# Designing an antibody against Mis18-alpha

The target, the Mis18 domain of Mis18-alpha from Otolemur garnettii: PLVFLCSGCRRPLGDSLSWVTNQEDTNCILLRSVSCNVSVDKEQKLSKREKENGCILETLYCAGCSLNLGYVYRCTPRDLDSKRDLFCLSVEAIESYIL

The starting antibody Fv: VH: EVQLVESGGGLVQPGGSLRLSCAASGFDFIIYLMNWVRQAPGKGLEWVGQILNYLEDYTTHYAESVKGRFTISRDDSKNSLYLQMNSLKTEDTAVYYCARSLTVRRGGFDYWGQGTTVTVSS VL: DIVMTQTPLSLSVTPGQPASISCKSSQSLLDSDGKTLLNWVLQKPGQSPQRLIYELSNRSSGVPDRFSGSGSGTDFTLKISRVEAEDVGVYYCMQTYDLSTFGQGTKLEIK

Predicted structure:
């Protein structure tokens, strides 16, 4: 399996057992779950992306170094229900390693 | 910065073999899919094939014109993509580019290398 | 294989004037999630190809807003609202719905 590490401090953020897909529009990987090294900012924000109109997001950051990692989908319109509670980790915020 | 650098091109006789390499740097190569695209002299672009990432079992796909003769592989520990070309024909003469994509269908190919030239001639 | 057909194959434009390039696919490129899997690639003289537009209408980073893509499931158009000298090159449409295939290319020149 792959392990996804924080590019800032190399703490493990998740692994490929939780991997759902890569997402080009947001330049990210989507995971079902993340490690305890991923903290969630509970301040909710509306997505500004046209394709995500109606999505409410919470920002993710690394608990070890505060690097912005991306966001998690909390509320989604019906046509985006499959994304609800998925974690979007920016490909620029991670480094991947094969175990 | 993202870089893709092809190498291994050269002159080869019909029926011969040649192996191309593409060295990647500046991005997390392991999660990206990789493509080969070629351009015959004075002609347009032709997709040659792709290799998916580790999460998708390195699955490969090929254009019909090269199926059975060309093999795409990658070595994630070396951030390298390869194209093994066997049973070469004069119509395989082209500049060969590597290009990356994040998904199979979405986003097209967002970065391309500079190309390496293969000439198949007797 | 999905066949991509471009017209015109060559286009000569006075600077400052608009340009339009058509691309037609042999089958619909509309994916089940509502995305249209049609991309545009530009190859400037002596250079490698570069992504111009992806998924019908999204401009790549650094691409000026005078470039726009539009279309339906099989008929697509790339428009340049005011052609500039740096826009010369060959424009290819590319589908990624089933493997990948390119149109023949449209050479844009300044007259």
């Amino acid at each position: 399996p792959l392990v996804f590490l924080c590019s800032g401090c190399r703490r493990p953020l998740g692994d490929s057992l939780s991997w759902v897909t890569n997402q080009e529009d947001t330049n990210c990987i989507l995971l079902r779950s993340v490690s305890c090294n991923v903290s969630v900012d509970k301040e909710q924000k509306l997505s500004k992306r046209e394709k995500e109109n109606g999505c409410i997001l919470e920002t993710l950051y690394c608990a070890g170094c505060s690097l912005n990692l991306g966001y998690v989908y909390r509320c989604t319109p019906r046509d985006l229900d499959s994304k609800r509670d998925l974690f979007c980790l920016s490909v620029e915020a991670i480094e991947s390693y094969i175990l | 910065e993202v870089q893709l650098v092809e190498s291994g091109g050269g002159l080869v006789q019909p029926g011969g073999s040649l192996r191309l390499s593409c060295a990647a740097s500046g991005f997390d190569f392991i999660i990206y899919l990789m493509n080969w695209v070629r351009q015959a002299p004075g002609k347009g672009l032709e997709w040659v094939g792709q290799i998916l990432n580790y999460l998708e079992d390195y699955t490969t796909h090929y254009a019909e014109s090269v199926k059975g003769r060309f093999t795409i592989s990658r070595d994630d520990s070396k951030n390298s993509l390869y194209l093994q070309m066997n049973s070469l024909k004069t119509e395989d003469t082209a500049v060969y580019y590597c290009a990356r994509s994040l998904t199979v269908r979405r986003g097209g190919f967002d970065y391309w290398g500079q190309g390496t030239t293969v000439t198949v001639s007797s | 294989d999905i066949v991509m057909t471009q017209t015109p194959l060559s286009l000569s434009v006075t600077p400052g004037q608009p340009a339009s390039i058509s691309c037609k696919s042999s089958q619909s490129l509309l994916d089940s999630d509502g995305k249209t899997l049609l991309n545009w690639v530009l190859q400037k003289p002596g250079q490698s190809p570069q992504r111009l537009i992806y998924e019908l209408s999204n401009r790549s980073s650094g691409v000026p807003d005078r470039f726009s893509g539009s279309g339906s499931g099989t008929d697509f158009t790339l428009k340049i609202s005011r052609v500039e000298a740096e826009d010369v090159g060959v424009y290819y449409c590319m589908q990624t719905y089933d493997l990948s295939t390119f149109g023949q290319g449209t050479k844009l020149e300044i007259k």

The site has a largely hydrophobic patch, including target Leu2, Trp19, Val91 and Ile98, and a polar stretch from Asn22 to Asn27 containing acidic Glu24 and Asp25, with Lys51 nearby.

HC and LC mark the antibody's heavy and light chains, each numbered sequentially rather than by an antibody scheme. Every structure and outcome here is computed, with no measurement behind it. Each candidate is compared with the parent, the best design so far.

## 1. HC E56N and D57G

Q: In CDR-H2, HC Glu56 rests against target Trp19, while HC Asp57 has no stable contact. Could you tell me whether E56N with D57G tends to improve or spoil binding?

A: It seems to do neither in the prediction, so the parent stays. HC Asn56 only grazes target Trp19, suggesting that the glutamate's contact matters little.

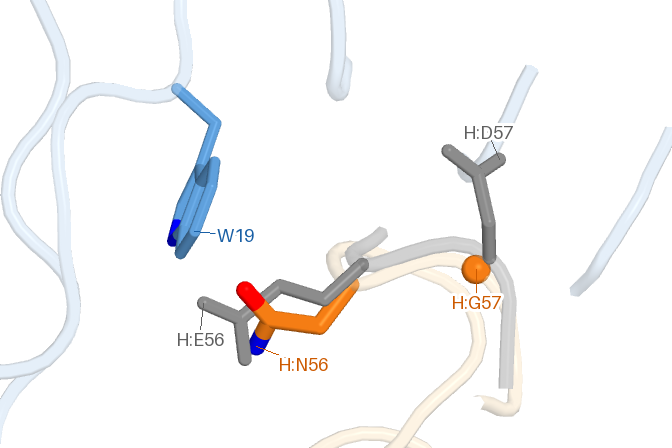
HC E56N and D57G near target Trp19, with old side chains gray, new ones orange and target residues blue. In every panel, a dashed line is a polar contact in that particular model; the text follows the consensus of the predictions, so the two can differ.

## 2. HC E56N and T103V

Q: HC Glu56 meets target Trp19, and HC Thr103 in CDR-H3 meets target Asn22. Does the E56N, T103V candidate hold on more tightly?

A: Yes, as modelled, and it becomes the parent. HC Asn56 leaves the target, while HC Val103 spans target Asn22, Gln23 and Glu24. LC Tyr54 gains contact with target Glu24 and a hydrogen bond to Asp25, though HC Ile31 loses its backbone bond to target Asn22. A methyl replacing threonine's hydroxyl may pack better here, but neither mutation is tested alone.

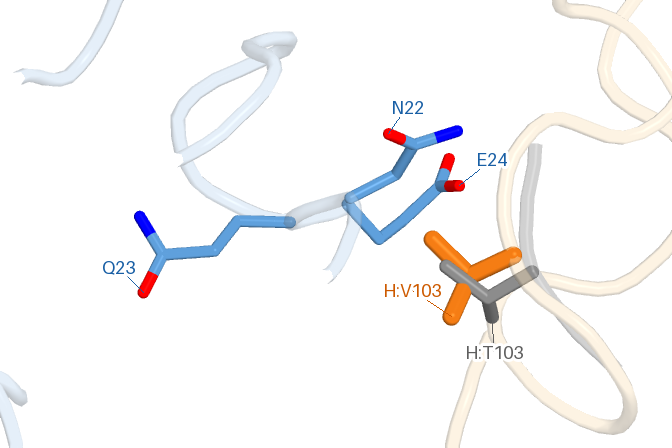
HC T103V beside target Asn22, Gln23 and Glu24.

## 3. HC L33S and Y58G, LC Y97L

Q: HC Tyr58 grazes target Ile98; HC Leu33 and LC Tyr97 lack stable target contacts. If we introduce HC L33S and Y58G with LC Y97L, should we expect improvement?

A: No, expect a decline. None of the replacements engages the target, and hydrogen bonds from LC Tyr54 to target Asp25 and LC Asn58 to target Lys51 disappear. The larger original side chains may support the binding loops.

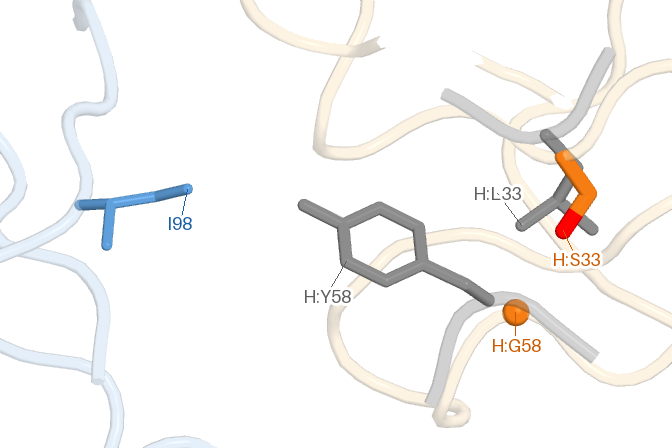
HC Y58G and L33S, with target Ile98.

## 4. HC D28Y and L102V

Q: HC Asp28 in CDR-H1 touches target Glu95 and hydrogen-bonds to Ser96. HC Leu102 in CDR-H3 lies against target Asn22, Asn27 and Val91, its backbone bonding to Asn22. Up, down or flat: how do D28Y and L102V affect binding?

A: Sharply down, by prediction. No reliable pose emerges. Lost aspartate hydrogen bonds or valine's shorter reach could be responsible.

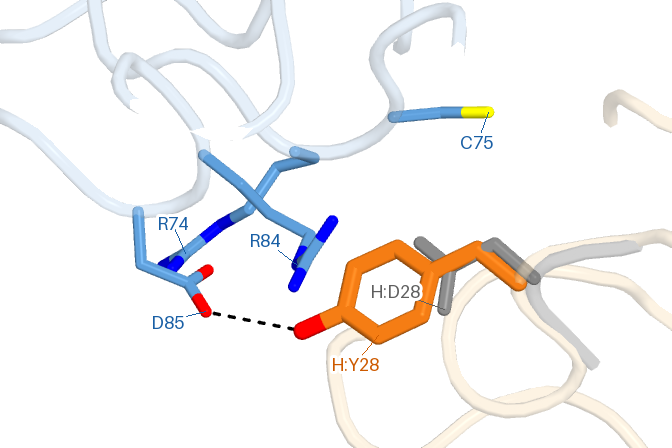
HC D28Y near target Arg74, Cys75, Arg84 and Asp85, with the parent overlaid on the candidate's pose.

## 5. HC Y58G, L102F and V103T

Q: HC Tyr58 grazes target Ile98, HC Leu102 meets target Asn22, Asn27 and Val91, and HC Val103 spans target Asn22 to Glu24. Would you say Y58G, L102F and V103T improve or spoil binding?

A: Neither, the prediction suggests. HC Phe102 keeps the backbone bond and adds target Gln23, Glu24 and Cys28, while HC Thr103 touches only target Asn22. Gains and losses may cancel.

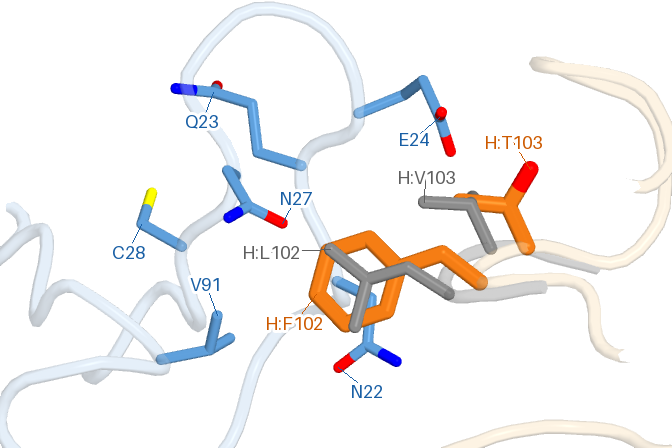
HC L102F and V103T with target Asn22 to Glu24, Asn27, Cys28 and Val91.

## 6. HC Y54L and V103Y

Q: HC Tyr54 in CDR-H2 covers target Pro1, Leu2 and Ile98; HC Val103 lies along target Asn22 to Glu24. Does the Y54L, V103Y candidate grip more tightly?

A: Seemingly not; its predicted grip loosens greatly. Its placement becomes uncertain, so contacts cannot explain the result. Tyrosine may be too bulky at HC position 103, though both mutations could contribute.

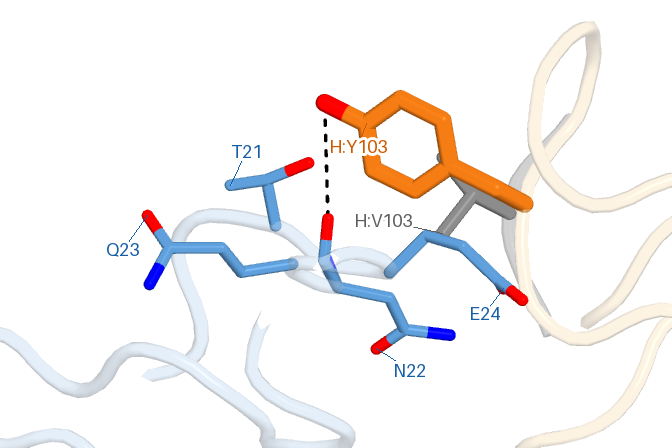
HC V103Y with target Thr21 to Glu24.

## 7. HC Y32S and L102I

Q: HC Tyr32 in CDR-H1 brushes target Asn27 and Val91, which HC Leu102 contacts along with target Asn22. Should we expect Y32S with L102I to improve the binder?

A: No, expect a large decline, with no dependable pose. Isoleucine is as hydrophobic as leucine but branches nearer the backbone, so shape may matter. Losing the aromatic ring could also hurt.

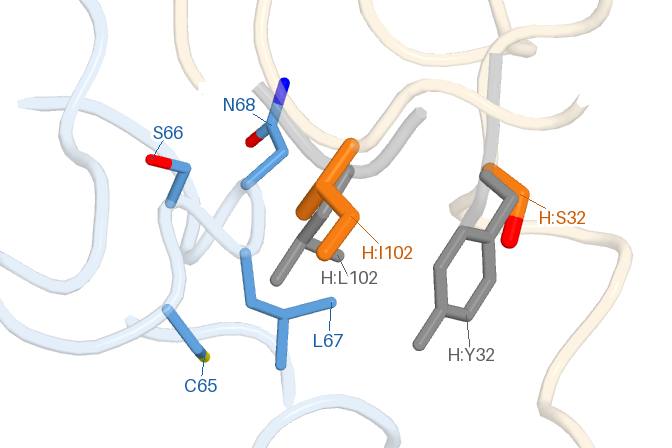
HC L102I and Y32S near target Cys65 to Asn68, with the parent overlaid on the candidate's pose.

## 8. HC D28N and L102T, LC N58D

Q: HC Asp28, the HC Leu102 backbone and LC Asn58 in CDR-L2 hydrogen-bond to target Ser96, Asn22 and Lys51, respectively. Up, down or flat for HC D28N and L102T with LC N58D?

A: Down, as computed. The antibody sits differently: HC Asn28 bonds to target Glu92, HC Thr102 meets target Ser66 to Asn68, and LC Asp58 has no stable partner. Some of the replaced residues probably help set the original pose.

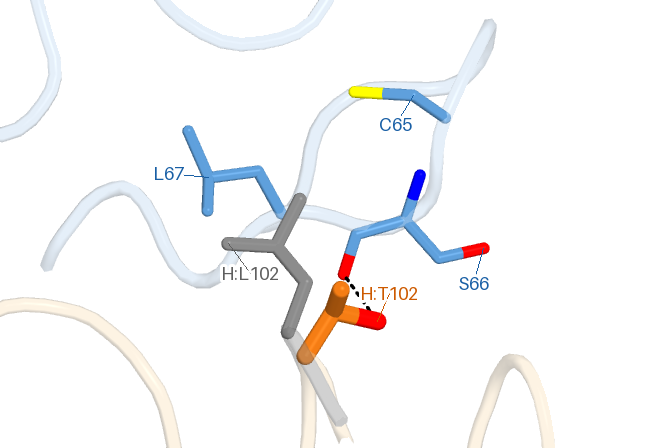
HC L102T near target Cys65, Ser66 and Leu67, with the parent overlaid on the candidate's pose.

## 9. HC D110Y, LC N58Y

Q: HC Asp110 in CDR-H3 sits near the similarly charged target Glu24, and LC Asn58 bonds to target Lys51. Can you tell me whether HC D110Y with LC N58Y improves or spoils binding?

A: It tends to spoil predicted binding. HC Tyr110 finds no lasting contact, and LC Tyr58 touches target Lys51 without the hydrogen bond. HC Asp28 and Leu102 also lose packing, hinting that the added bulk shifts the interface.

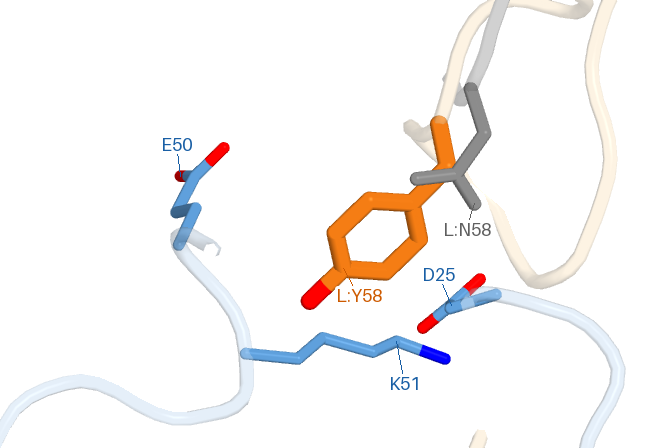
LC N58Y with target Asp25, Glu50 and Lys51.

## 10. HC Y58F, LC N58H

Q: HC Tyr58 skims target Ile98, and LC Asn58 bonds to target Lys51. Does HC Y58F with LC N58H tighten the hold?

A: Seemingly not; the modelled grip stays similar. HC Phe58 lacks stable contact, while LC His58 touches and hydrogen-bonds to target Lys51. Histidine apparently fills asparagine's polar role.

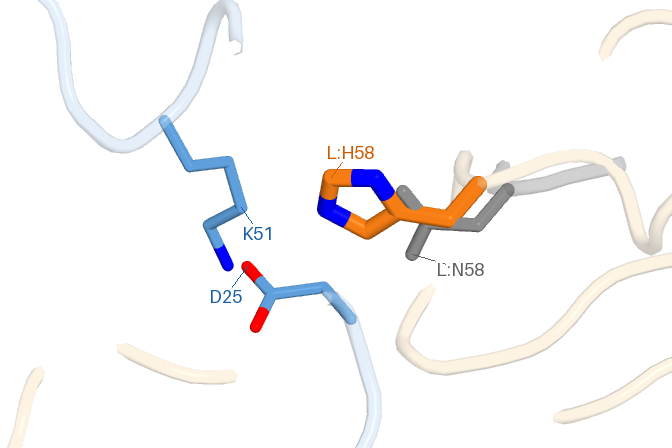
LC N58H with target Asp25 and Lys51.

## 11. HC R105K and D110S

Q: In CDR-H3, HC Arg105 has no regular target partner, and HC Asp110 lies near target Glu24. If we introduce R105K and D110S, should we expect improvement?

A: Yes, a slight improvement is expected, and this becomes the parent. HC Lys105 remains unengaged, and HC Ser110 just brushes target Glu24. Serine may relieve repulsion without the bulk of the earlier tyrosine, although its effect is not isolated.

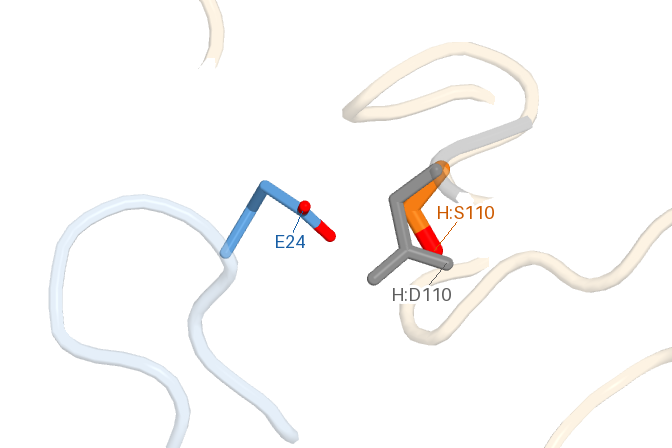
HC D110S beside target Glu24.

## 12. HC D57G, LC S60D and L99G

Q: HC Asp57, LC Ser60 in CDR-L2 and LC Leu99 in CDR-L3 all lack stable target contacts. Up, down or flat for HC D57G with LC S60D and L99G?

A: Slightly up in the prediction, and all three carry forward. HC Leu102 regains contact with target Glu24, but the new residues do not engage the target, so the cause is unclear.

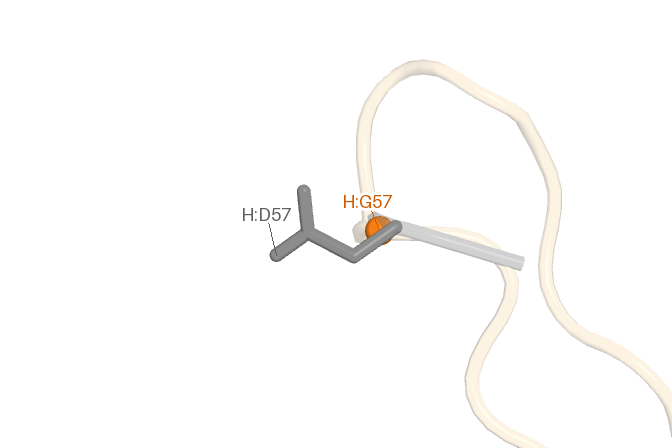
HC D57G, with no target residue near enough to draw.

## 13. HC I31L and V103T

Q: HC Ile31 in CDR-H1 rests on target Val91, and HC Val103 on target Asn22 to Glu24. Would you tell me whether I31L with V103T improves or spoils binding?

A: It is predicted to spoil it. HC Leu31 adds target Ile29, Ile94 and Ser96, plus a backbone bond to Asn22. However, HC Thr103 retains only target Asn22, and LC Tyr54 loses its bond to target Asp25. Losses along the polar stretch may outweigh the gains.

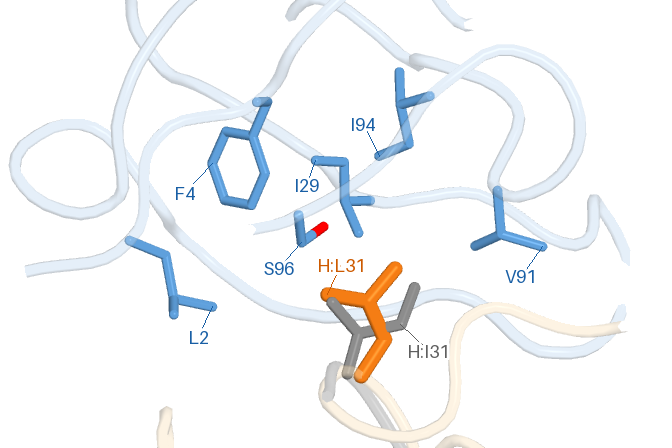
HC I31L among target Leu2, Phe4, Ile29, Val91, Ile94 and Ser96.

## 14. HC L102F and V103T

Q: HC Leu102 now contacts target Asn22, Glu24, Asn27 and Val91, while HC Val103 spans target Asn22 to Glu24. Does the L102F, V103T candidate hold on more tightly?

A: Seemingly not; its computed grip loosens. HC Phe102 adds target Gln23 and Cys28, while HC Thr103 loses target Gln23 and Glu24. These residues make the same contacts in candidate 5, which ties its parent, so the surrounding sequence may matter.

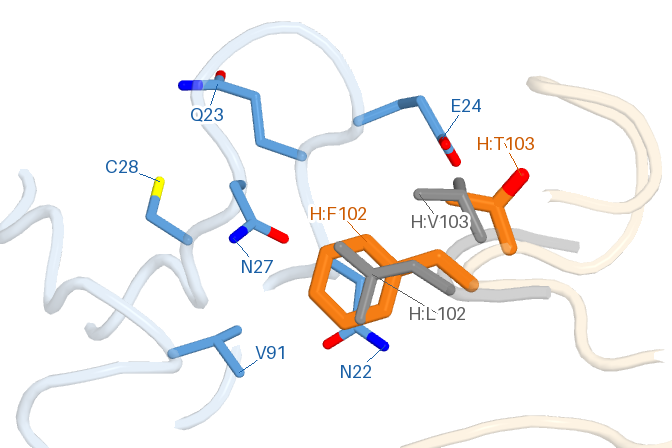
HC L102F and V103T with target Asn22 to Glu24, Asn27, Cys28 and Val91.

## 15. HC I30L and Y58I

Q: HC Ile30 in CDR-H1 touches target Leu2 and Ser96, and HC Tyr58 grazes target Ile98. Should we expect improvement from I30L with Y58I?

A: No, expect no meaningful change. HC Leu30 keeps target Leu2 and trades Ser96 for Ile98, while HC Ile58 has no lasting contact. This patch appears to accept either aliphatic shape.

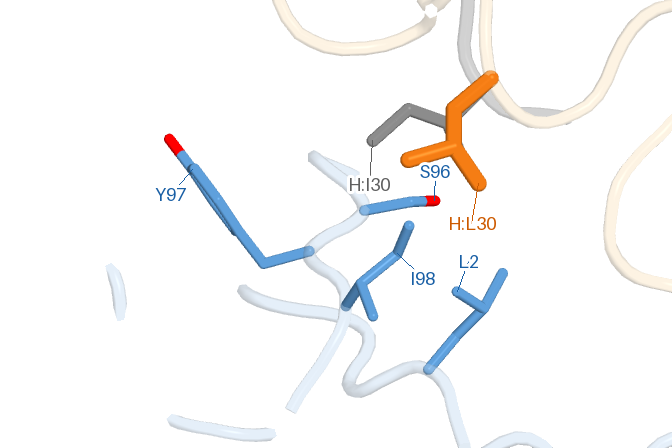
HC I30L with target Leu2, Ser96, Tyr97 and Ile98.

## 16. HC Y54L, V103T and V104D

Q: HC Tyr54 covers target Pro1, Leu2 and Ile98, HC Val103 spans target Asn22 to Glu24, and HC Val104 has no stable contact. Up, down or flat for Y54L, V103T and V104D?

A: Flat, by prediction. HC Leu54 keeps only target Leu2, HC Thr103 preserves valine's contacts, and HC Asp104 stays unengaged. New packing between HC Asn53 and target Trp19 may compensate. Tolerance of Y54L here makes V103Y the likelier problem in candidate 6.

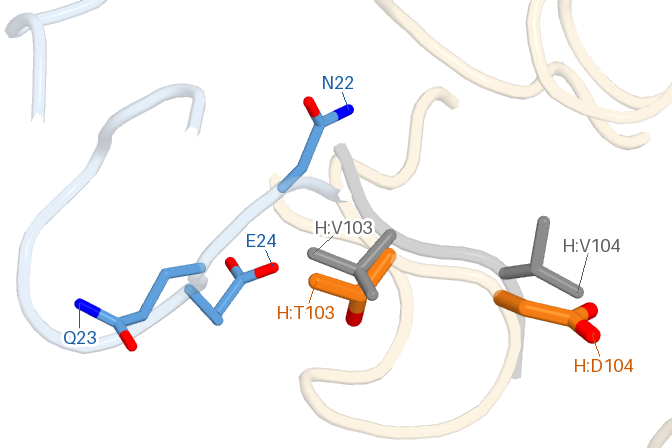
HC V103T and V104D with target Asn22, Gln23 and Glu24.

## What the target wants

Candidate 12 is the overall best, predicted to bind far better than the start. It carries HC E56N, D57G, T103V, R105K and D110S, with LC S60D and L99G.

Its sequence: VH: EVQLVESGGGLVQPGGSLRLSCAASGFDFIIYLMNWVRQAPGKGLEWVGQILNYLNGYTTHYAESVKGRFTISRDDSKNSLYLQMNSLKTEDTAVYYCARSLVVKRGGFSYWGQGTTVTVSS VL: DIVMTQTPLSLSVTPGQPASISCKSSQSLLDSDGKTLLNWVLQKPGQSPQRLIYELSNRDSGVPDRFSGSGSGTDFTLKISRVEAEDVGVYYCMQTYDGSTFGQGTKLEIK

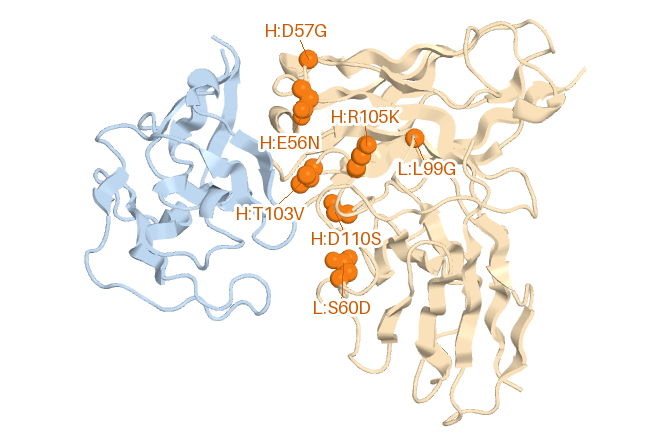
The final complex, with the target pale blue, the binder pale orange and side chains changed from the start as orange spheres.

Because the mutations come in groups, individual preferences remain inferences. The predictions favor leucine at HC 102, reaching target Val91 with its backbone bonded to Asn22, and compact, nonpolar valine at HC 103. They favor keeping HC Asp28 bonded to target Ser96, and hydrophobic side chains at HC 30, 31, 54 and 55 over the nonpolar patch.

On the polar side, the favored design pairs LC Arg51 with target Glu24 in a salt bridge, and hydrogen-bonds LC Tyr54 to target Asp25. Asparagine or histidine at LC 58 suits target Lys51, and small, neutral serine suits HC 110.

The predictions argue against combinations that put valine, isoleucine or threonine at HC 102, tyrosine at HC 103, or tyrosines at both HC 110 and LC 58. Extra contacts at one position are no assurance of a predicted gain when the fit along target Asn22 to Asp25 suffers.